Engineer: The target is a DUF1795 domain-containing protein from Betaproteobacteria: MHNDTDRIHFHEGSIALPPGFEDRTTNLFVPTDPATQPNLSVARDWLKDGEALAAYVDRQLGVLKARMPGHRLLSRQAEQLGPDARVLDGERIDATYRSGSQTIRQRQAVFVVAPRRALIFTASSPAALDEAFEAFWRAWLGGYRSPDSPQDSSPNHPD

The starting minibinder is: MRKPGVGLLTASLIGSMLIDVQELKREKREKGEPITEKDIRELLKKIAKKIIAIPEAEIEEAQR

Predicted complex (target, then binder):
């Protein structure tokens, strides 16, 4: 039996989610040169019933400000995910915080990819996010493909 | 269960902990020094503060 709601899929295959466990899968991408490249992650979360994306982001900023030392929001703006003619619209925040004597720069982009399901793209760096990072970030998010979408803008559910 | 969480905090702290490790390695490499037991203890104190923030925030969120 292959029911996608019961399996956790990853690049090398899939595994059944045991009863009583929550799927908090996080993809971590570690740079080979951390002096010049940020670390990256793709994480998942659930929104509350009826919670709009903007309200979810409001609620996450409150958590971040309460828990991250010296948290400072630099910007909050619209963001897009995917290369399709009909990209997913979401929100992006840029923030800094203190880790000991060090200032960490983070960009997080959030998208609702299924009912109540947030997908969170994060880049973290001790260095400023420069123009090379901006091009990299756009290419990274532009490479997203939904699990059942054709590459072009086909109508839903072709038989 | 599909419980709402603290996804941005969790992702932020994971990224931060990776940087903490990377910075210790870089500093020691630049000075030509080995990583010592004292260095590891200081790193673990930093990481522990970040690790506990996640379940504390999750508990607080679940009570709302």
């Amino acid at each position: 039996m292959h029911n996608d709601t019961d399996r956790i899929h990853f690049h090398e295959g899939s595994i059944a989610l045991p009863p009583g466990f929550e799927d908090r899968t996080t993809n971590l991408f570690v740079p080979t040169d951390p002096a010049t490249q940020p670390n990256l992650s793709v994480a998942r979360d659930w929104l509350k019933d009826g919670e709009a994306l903007a309200a979810y982001v409001d609620r996450q900023l409150g958590v971040l400000k309460a828990r991250m030392p010296g948290h400072r929001l630099l910007s909050r703006q619209a963001e897009q995910l995917g290369p399709d003619a009909r990209v997913l619209d979401g929100e992006r925040i840029d923030a800094t915080y203190r880790s000991g004597s060090q200032t960490i720069r983070q960009r997080q982009a959030v998208f609702v990819v299924a009912p109540r399901r947030a997908l969170i793209f994060t880049a973290s760096s001790p260095a400023a996010l420069d123009e090379a990072f901006e091009a990299f970030w756009r290419a990274w998010l532009g490479g997203y493909r939904s699990p059942d979408s054709p590459q072009d803008s086909s109508p839903n559910h072709p038989d | 269960m599909r419980k709402p969480g603290v996804g941005l905090l969790t992702a932020s702290l994971i990224g931060s902990m990776l940087i903490d490790v990377q910075e210790l390695k870089r500093e020691k490499r630049e000075k030509g020094e080995p990583i010592t037991e004292k260095d590891i203890r200081e790193l673990l104190k930093k990481i522990a503060k970040k690790i506990i923030a996640i379940p504390e925030a999750e508990i607080e969120e679940a009570q709302r």

Analyst: All structures and binding effects here are computed predictions, not measurements.

Engineer: Where does the A11F+K50Q variant land relative to the starting baseline?

Analyst: Far below it in predicted binding. Binder A11 sits close to target S41, A43, Q106, Q108 and T122, and F11 presses on T26 and A43, possibly crowding that strand surface. Q50 also loses the hydrogen bond to target S99, so either edit could be responsible.

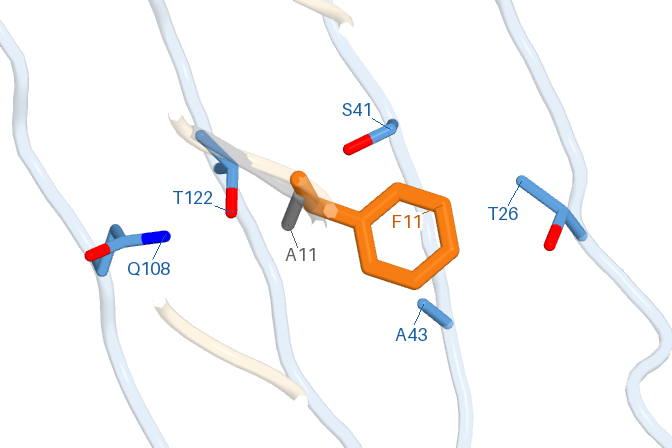
A11F beside target T26, S41, A43, Q108 and T122, with the old side chain gray, the new one orange and target residues blue. These views use one predicted model apiece and draw its polar contacts as dashes; the text counts only contacts that most of the models share.

Engineer: Can L9R+A53V be regarded as beneficial for engaging the target?

Analyst: No, it is predicted to be detrimental. R9 keeps leucine's neighbors, target V63, L64, R67 and M68, but a positive charge probably suits this greasy patch and its arginine poorly. V53 meets target R67, which loses its salt bridge to binder E56. Neither edit is isolated.

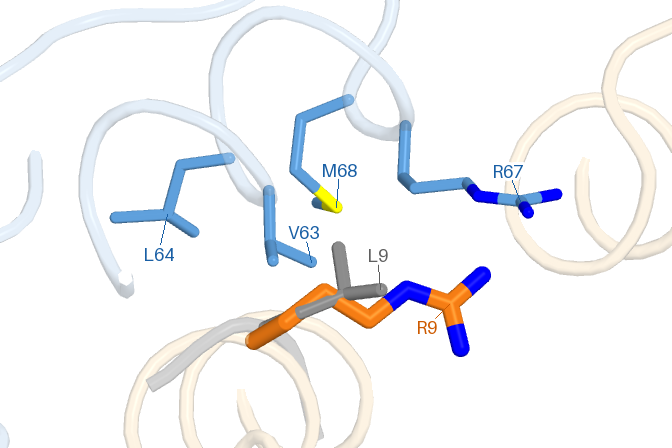
L9R beside target V63, L64, R67 and M68.

Engineer: Say whether R2Y raises binding.

Analyst: It doesn't; it lowers predicted binding. In the binder's opening loop, Y2 still rests on target W46 and keeps the backbone hydrogen bond to R116. The missing positive charge may matter, and packing slips elsewhere, including binder P4 against target L47.

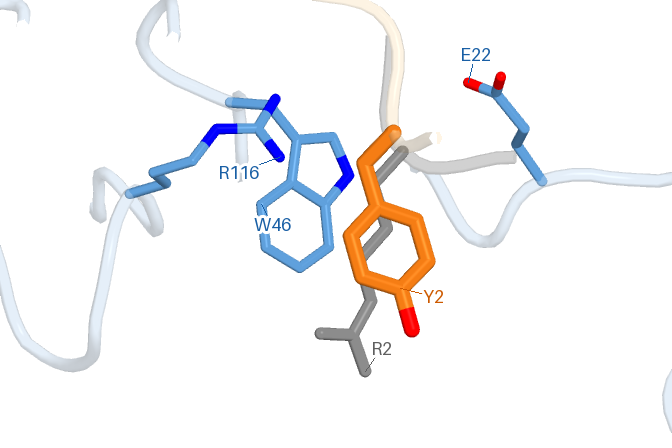
R2Y with target E22, W46 and R116.

Engineer: Say we put R2P into the binder. Gain, loss, or no real change?

Analyst: A predicted loss. Proline also retains the contacts with target W46 and R116, so those don't explain it. It removes the charge and restricts the loop, while binder E58 loses its salt bridge to target R24.

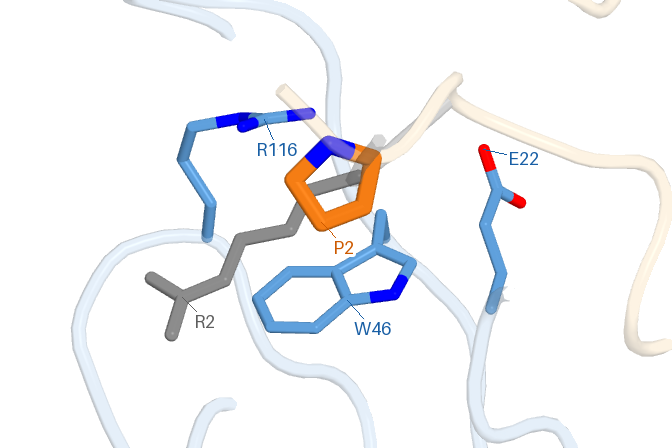
R2P with target E22, W46 and R116.

Engineer: Where does G15H+E23D land relative to the baseline?

Analyst: Above it in the predictions, and both edits enter the baseline. In the binder's first helix, G15 offers only a backbone hydrogen bond to target N39. H15 lies against target N39, L40, S41, T122, A123 and S124, hydrogen bonding to both serines. D23 keeps the hydrogen bond to target Q102 with less packing. Histidine filling a polar hollow is the likelier cause, though the edits come together.

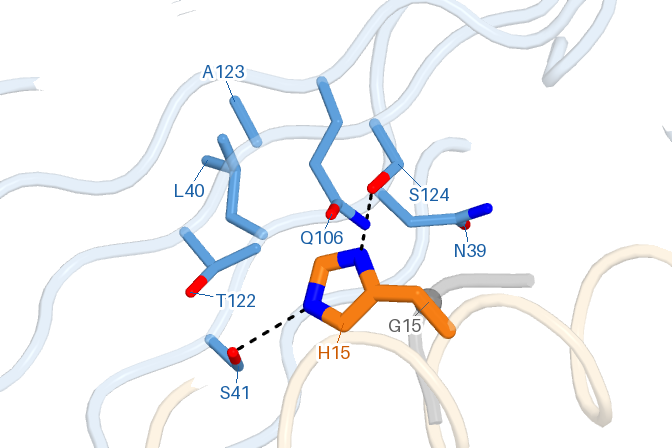
G15H among target N39, L40, S41, T122, A123 and S124.

Engineer: Is S12F+A57Q beneficial for binding?

Analyst: No, the modelled effect is detrimental. F12 spreads over target L64, M68, H71, Y97 and Q106, but gives up serine's hydrogen bonds to Q106 and Q108, which may be worth more than the added packing. Q57, in the second helix, finds no lasting partner and could share the blame.

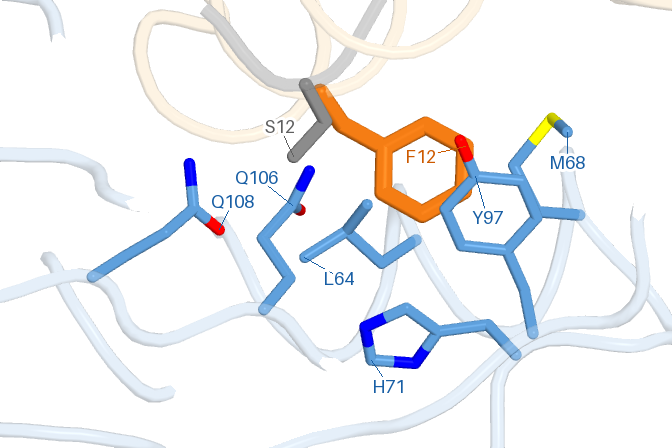
S12F among target L64, M68, H71, Y97, Q106 and Q108.

Engineer: Does H15R+L18V raise binding?

Analyst: It doesn't; predicted binding falls sharply. R15 hydrogen bonds to target N39 and the backbone of F29 and L40, abandoning histidine's bonds to S41 and S124. Binder L18 covers target L28, V30 and N39, whereas the shorter valine only grazes the last two. Both changes plausibly loosen the fit against the strands.

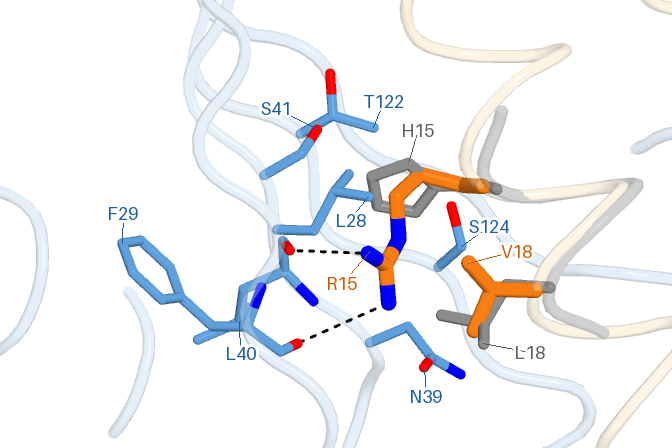
H15R+L18V with target L28, F29, N39, L40, S41 and S124.

Engineer: Suppose the binder carries E61Y. Gain, loss, or no real change?

Analyst: No real change is predicted, so the baseline keeps E61. Tyrosine gives up the salt bridge to target R59 but stays against V63. That bridge from the second helix seems dispensable, at least when a ring takes its place.

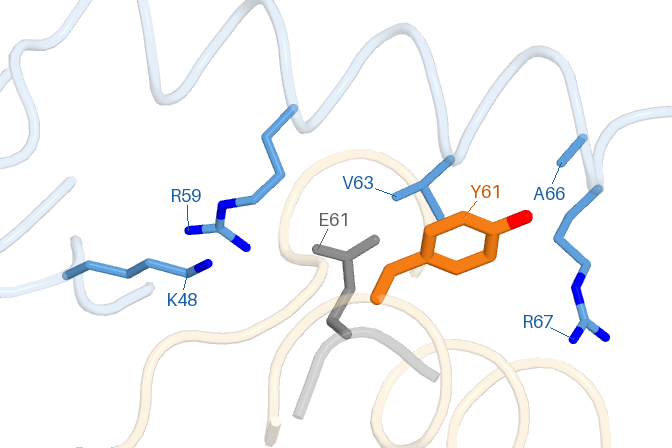
E61Y near target R59, V63 and R67.

Engineer: Where does P4K+I54F fall against the baseline?

Analyst: Far below it, as computed. Binder P4 nestles against target L47 and K48, while lysine holds no stable contact, and binder R2 lets go of target W46 and R116. Proline's rigidity may organize this loop. F54 only skims target R24 and R67, though its share can't be separated.

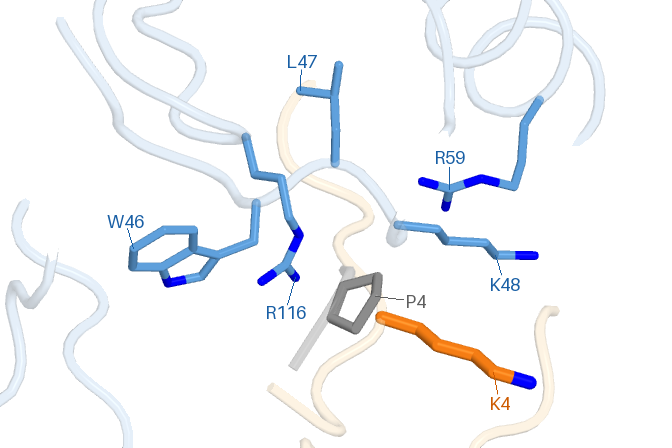
P4K near target W46, L47, K48, R59 and R116.

Engineer: Can H15G+L18V be considered beneficial?

Analyst: No, it is predicted to be strongly detrimental. Glycine removes the ring and its hydrogen bonds to target S41 and S124, leaving a backbone bond to N39. V18 touches target L28 and N39 but loses V30. This fits a useful role for H15, although the smaller side chain at 18 may cost something too.

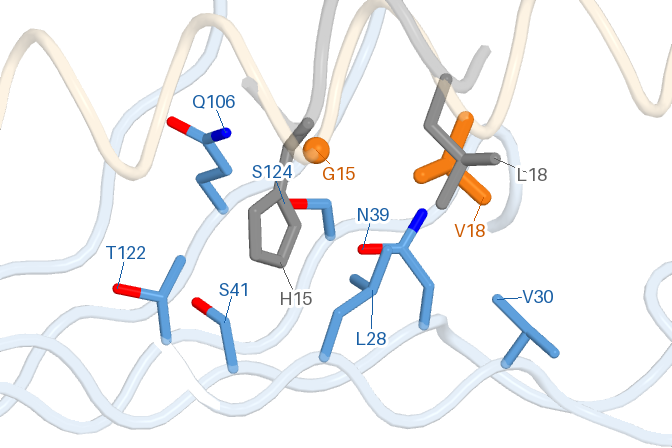
H15G+L18V with target L28, V30, N39, S41 and S124.

Engineer: Say whether R2K raises binding.

Analyst: It doesn't; predicted binding is flat, and R2 stays. Lysine preserves the packing on target W46 and the backbone bond to R116. Tyrosine and proline do too, yet fare worse, which suggests that a long, positive side chain is what counts here.

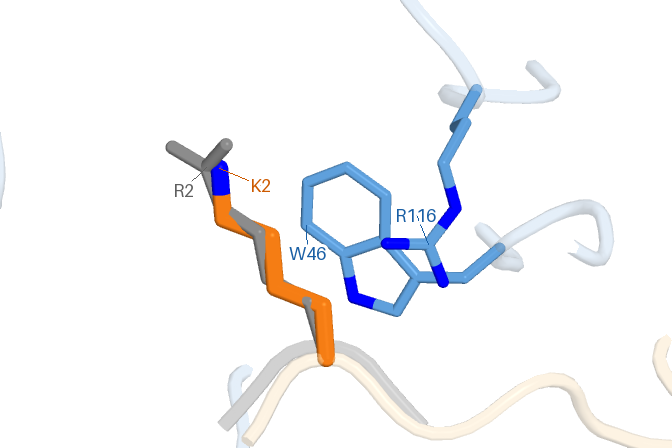
R2K with target W46 and R116.

Engineer: Say we introduce A53Y. Gain, loss, or no real change?

Analyst: A loss in modelled binding. Binder A53 just brushes target R67. Y53 makes a backbone hydrogen bond to it, but the salt bridges from binder E56 to target R67 and binder E58 to target R24 disappear. The bulk may shift the second helix.

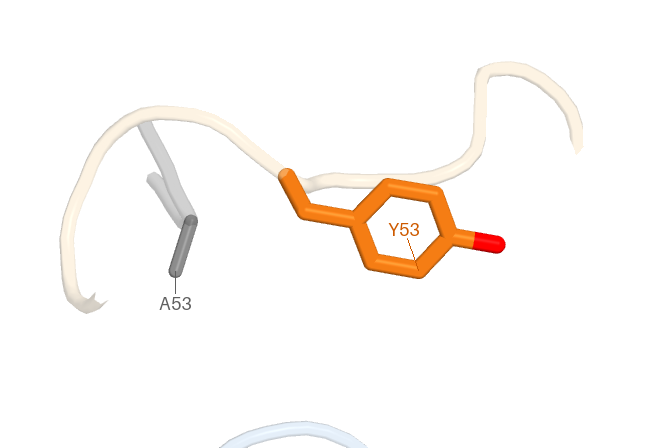
A53Y with the old binder laid onto the new pose and no target residue close enough to draw.

Engineer: Where does the R2Y+E61Q variant land?

Analyst: Far below the baseline in predicted binding. Y2 keeps target W46 and R116 and adds E22, while Q61 loses hold of target R59 and V63. The salt bridges of binder E56 and E58 go too. R2Y alone is unfavorable on the starting design, so it probably contributes, and E61Q may deepen the drop.

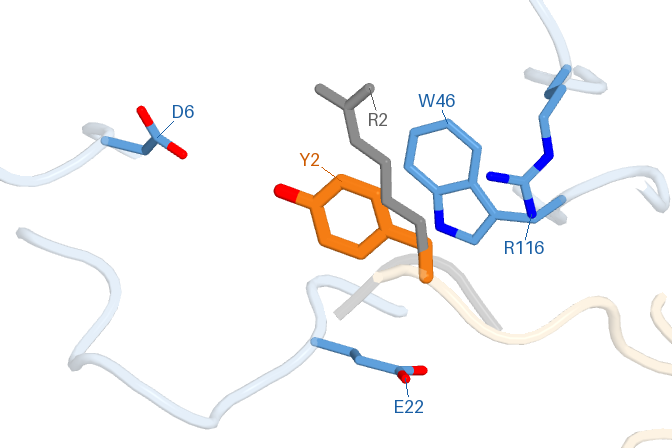
R2Y near target D6, E22, W46 and R116.

Engineer: Is A57F beneficial for engaging the target?

Analyst: No, it is computed to be detrimental. Binder A57 sits lightly by target V63 and R67, and phenylalanine finds no settled contact. Binder E56 and E60 lose their salt bridges to target R67, as does binder E58 to target R24. A small residue probably lets this helix lie close.

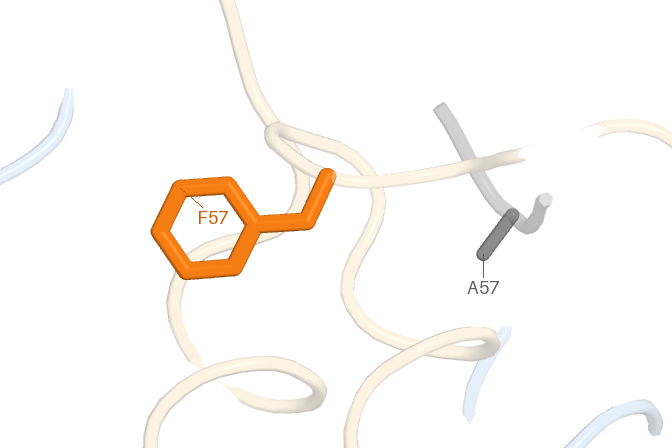
A57F with the old binder overlaid on the new pose and no target residue near enough to show.

Engineer: Does L9N+Q22I raise binding?

Analyst: It doesn't; predicted binding drops steeply, and the binder's placement is too uncertain to read new contacts. In the baseline, L9 covers target V63, L64, R67 and M68, while binder Q22 touches target P34 and hydrogen bonds to N39. Asparagine is a poor match for a greasy patch and isoleucine's side chain cannot hydrogen bond, so either could matter.

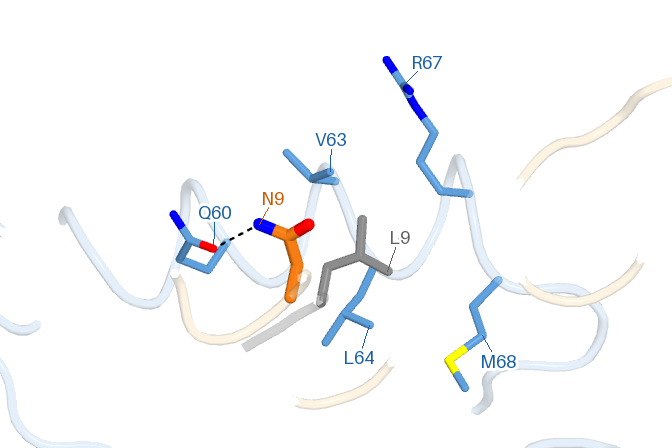
L9N with target Q60, V63, L64, R67 and M68.

Engineer: Suppose we make M1N. Gain, loss, or no real change?

Analyst: No real change is expected, and the baseline keeps M1. Methionine leans on target E22, while asparagine hardly reaches it. This contact at the binder's tip appears to matter little.

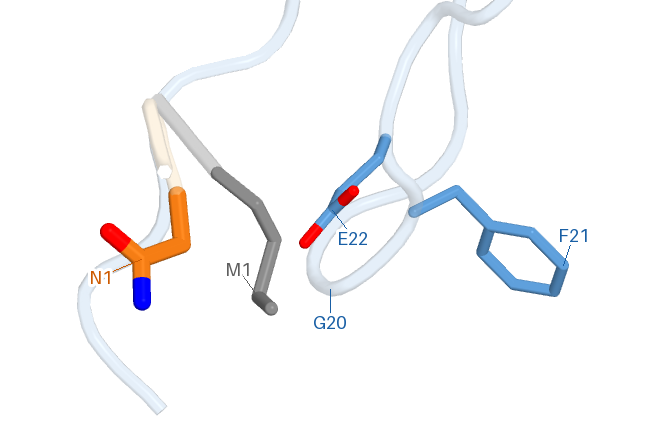
M1N near target G20, F21 and E22.

Engineer: Where does P4S+H15S stand relative to the baseline?

Analyst: Below it, by prediction. S4 hydrogen bonds to target R59 and the W46 backbone but loses L47. S15 bonds to target N39 and S124 without histidine's broad packing. Hydrogen bonds apparently don't make up for the lost rings, though the cost can't be assigned to one position.

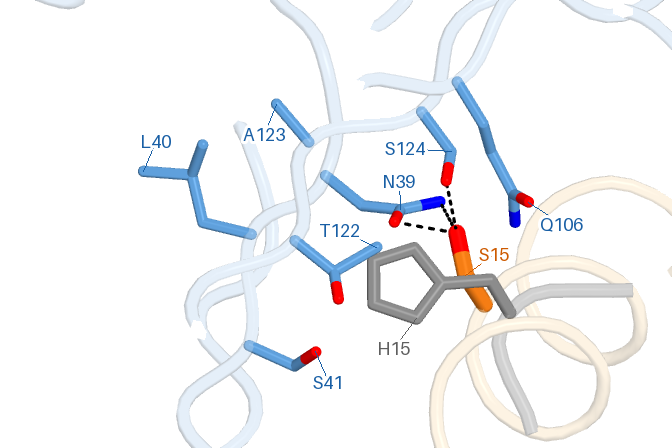
H15S among target N39, L40, S41, T122, A123 and S124.

Engineer: Can S16M be regarded as beneficial?

Analyst: No, its predicted effect is detrimental. Binder S16 touches target Y97, and methionine extends to M68 and P69 as well. Meanwhile binder D23 loses its hydrogen bond to target Q102, and binder E56 its bridge to target R67. The longer side chain may nudge the binder out of position, but the contacts don't settle the cause.

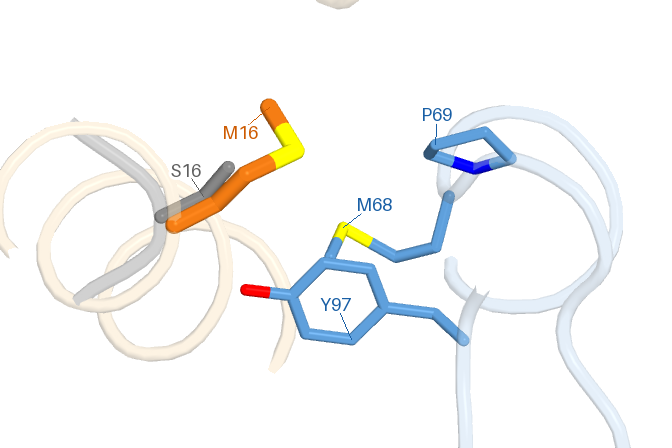
S16M beside target M68, P69 and Y97.

Engineer: Say whether I19H raises binding.

Analyst: It does in the predictions, and H19 joins the baseline. I19 touches only target I104. Histidine keeps that contact, adds packing on target N39, S124 and S125, and hydrogen bonds to N39 and S124. One helical turn from binder H15, it seems to suit the same polar surface. Binder S16 also gains hydrogen bonds to target S99, while binder D23 loses its bond to target Q102.

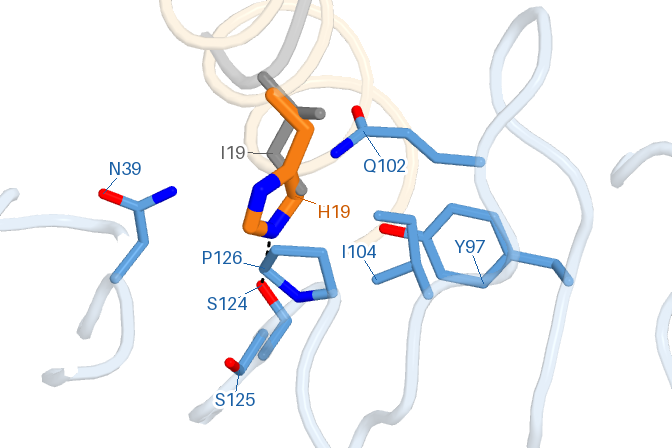
I19H among target N39, I104, S124 and S125.

Engineer: Which design comes out best overall?

Analyst: The one carrying G15H+I19H+E23D, which has a confidently modelled interface and is predicted to bind far better than the start: MRKPGVGLLTASLIHSMLHDVQDLKREKREKGEPITEKDIRELLKKIAKKIIAIPEAEIEEAQR

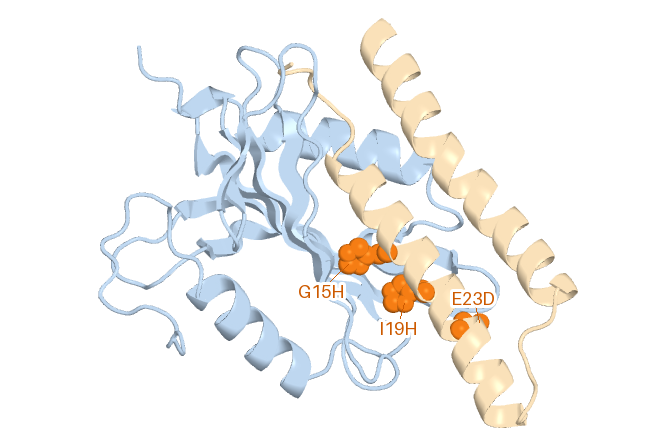
The whole final complex, with the target pale blue, the binder pale orange and side chains that differ from the start as orange spheres.

Engineer: What does this target want from a binder?

Analyst: The predictions favor a first helix with hydrophobic residues at one end and polar rings further along. Binder L8 sits among target Y56, L64, V110 and I120, though no edit tests it, and binder L9 covers the target's V63 to M68 patch. Histidines at binder 15 and 19 both pack and hydrogen bond around target N39, S41 and S124, with only H19's benefit shown in isolation. Paired edits suggest keeping the binder's small A11, hydrogen-bonding S12 and full-length L18.

In the binder's opening loop, they favor arginine or lysine at 2 and probably proline at 4. In its second helix, they favor alanines at 53 and 57, with glutamates facing target R24 and R67. Binder positions 1 and 61 tolerate asparagine and tyrosine respectively.

They disfavor added bulk at binder 16, 53 and 57, and probably at 11 and 12, along with charged or polar replacements for L9. Touching more of the target is not enough: the favored side chains match the local chemistry and leave the rest of the interface largely in place.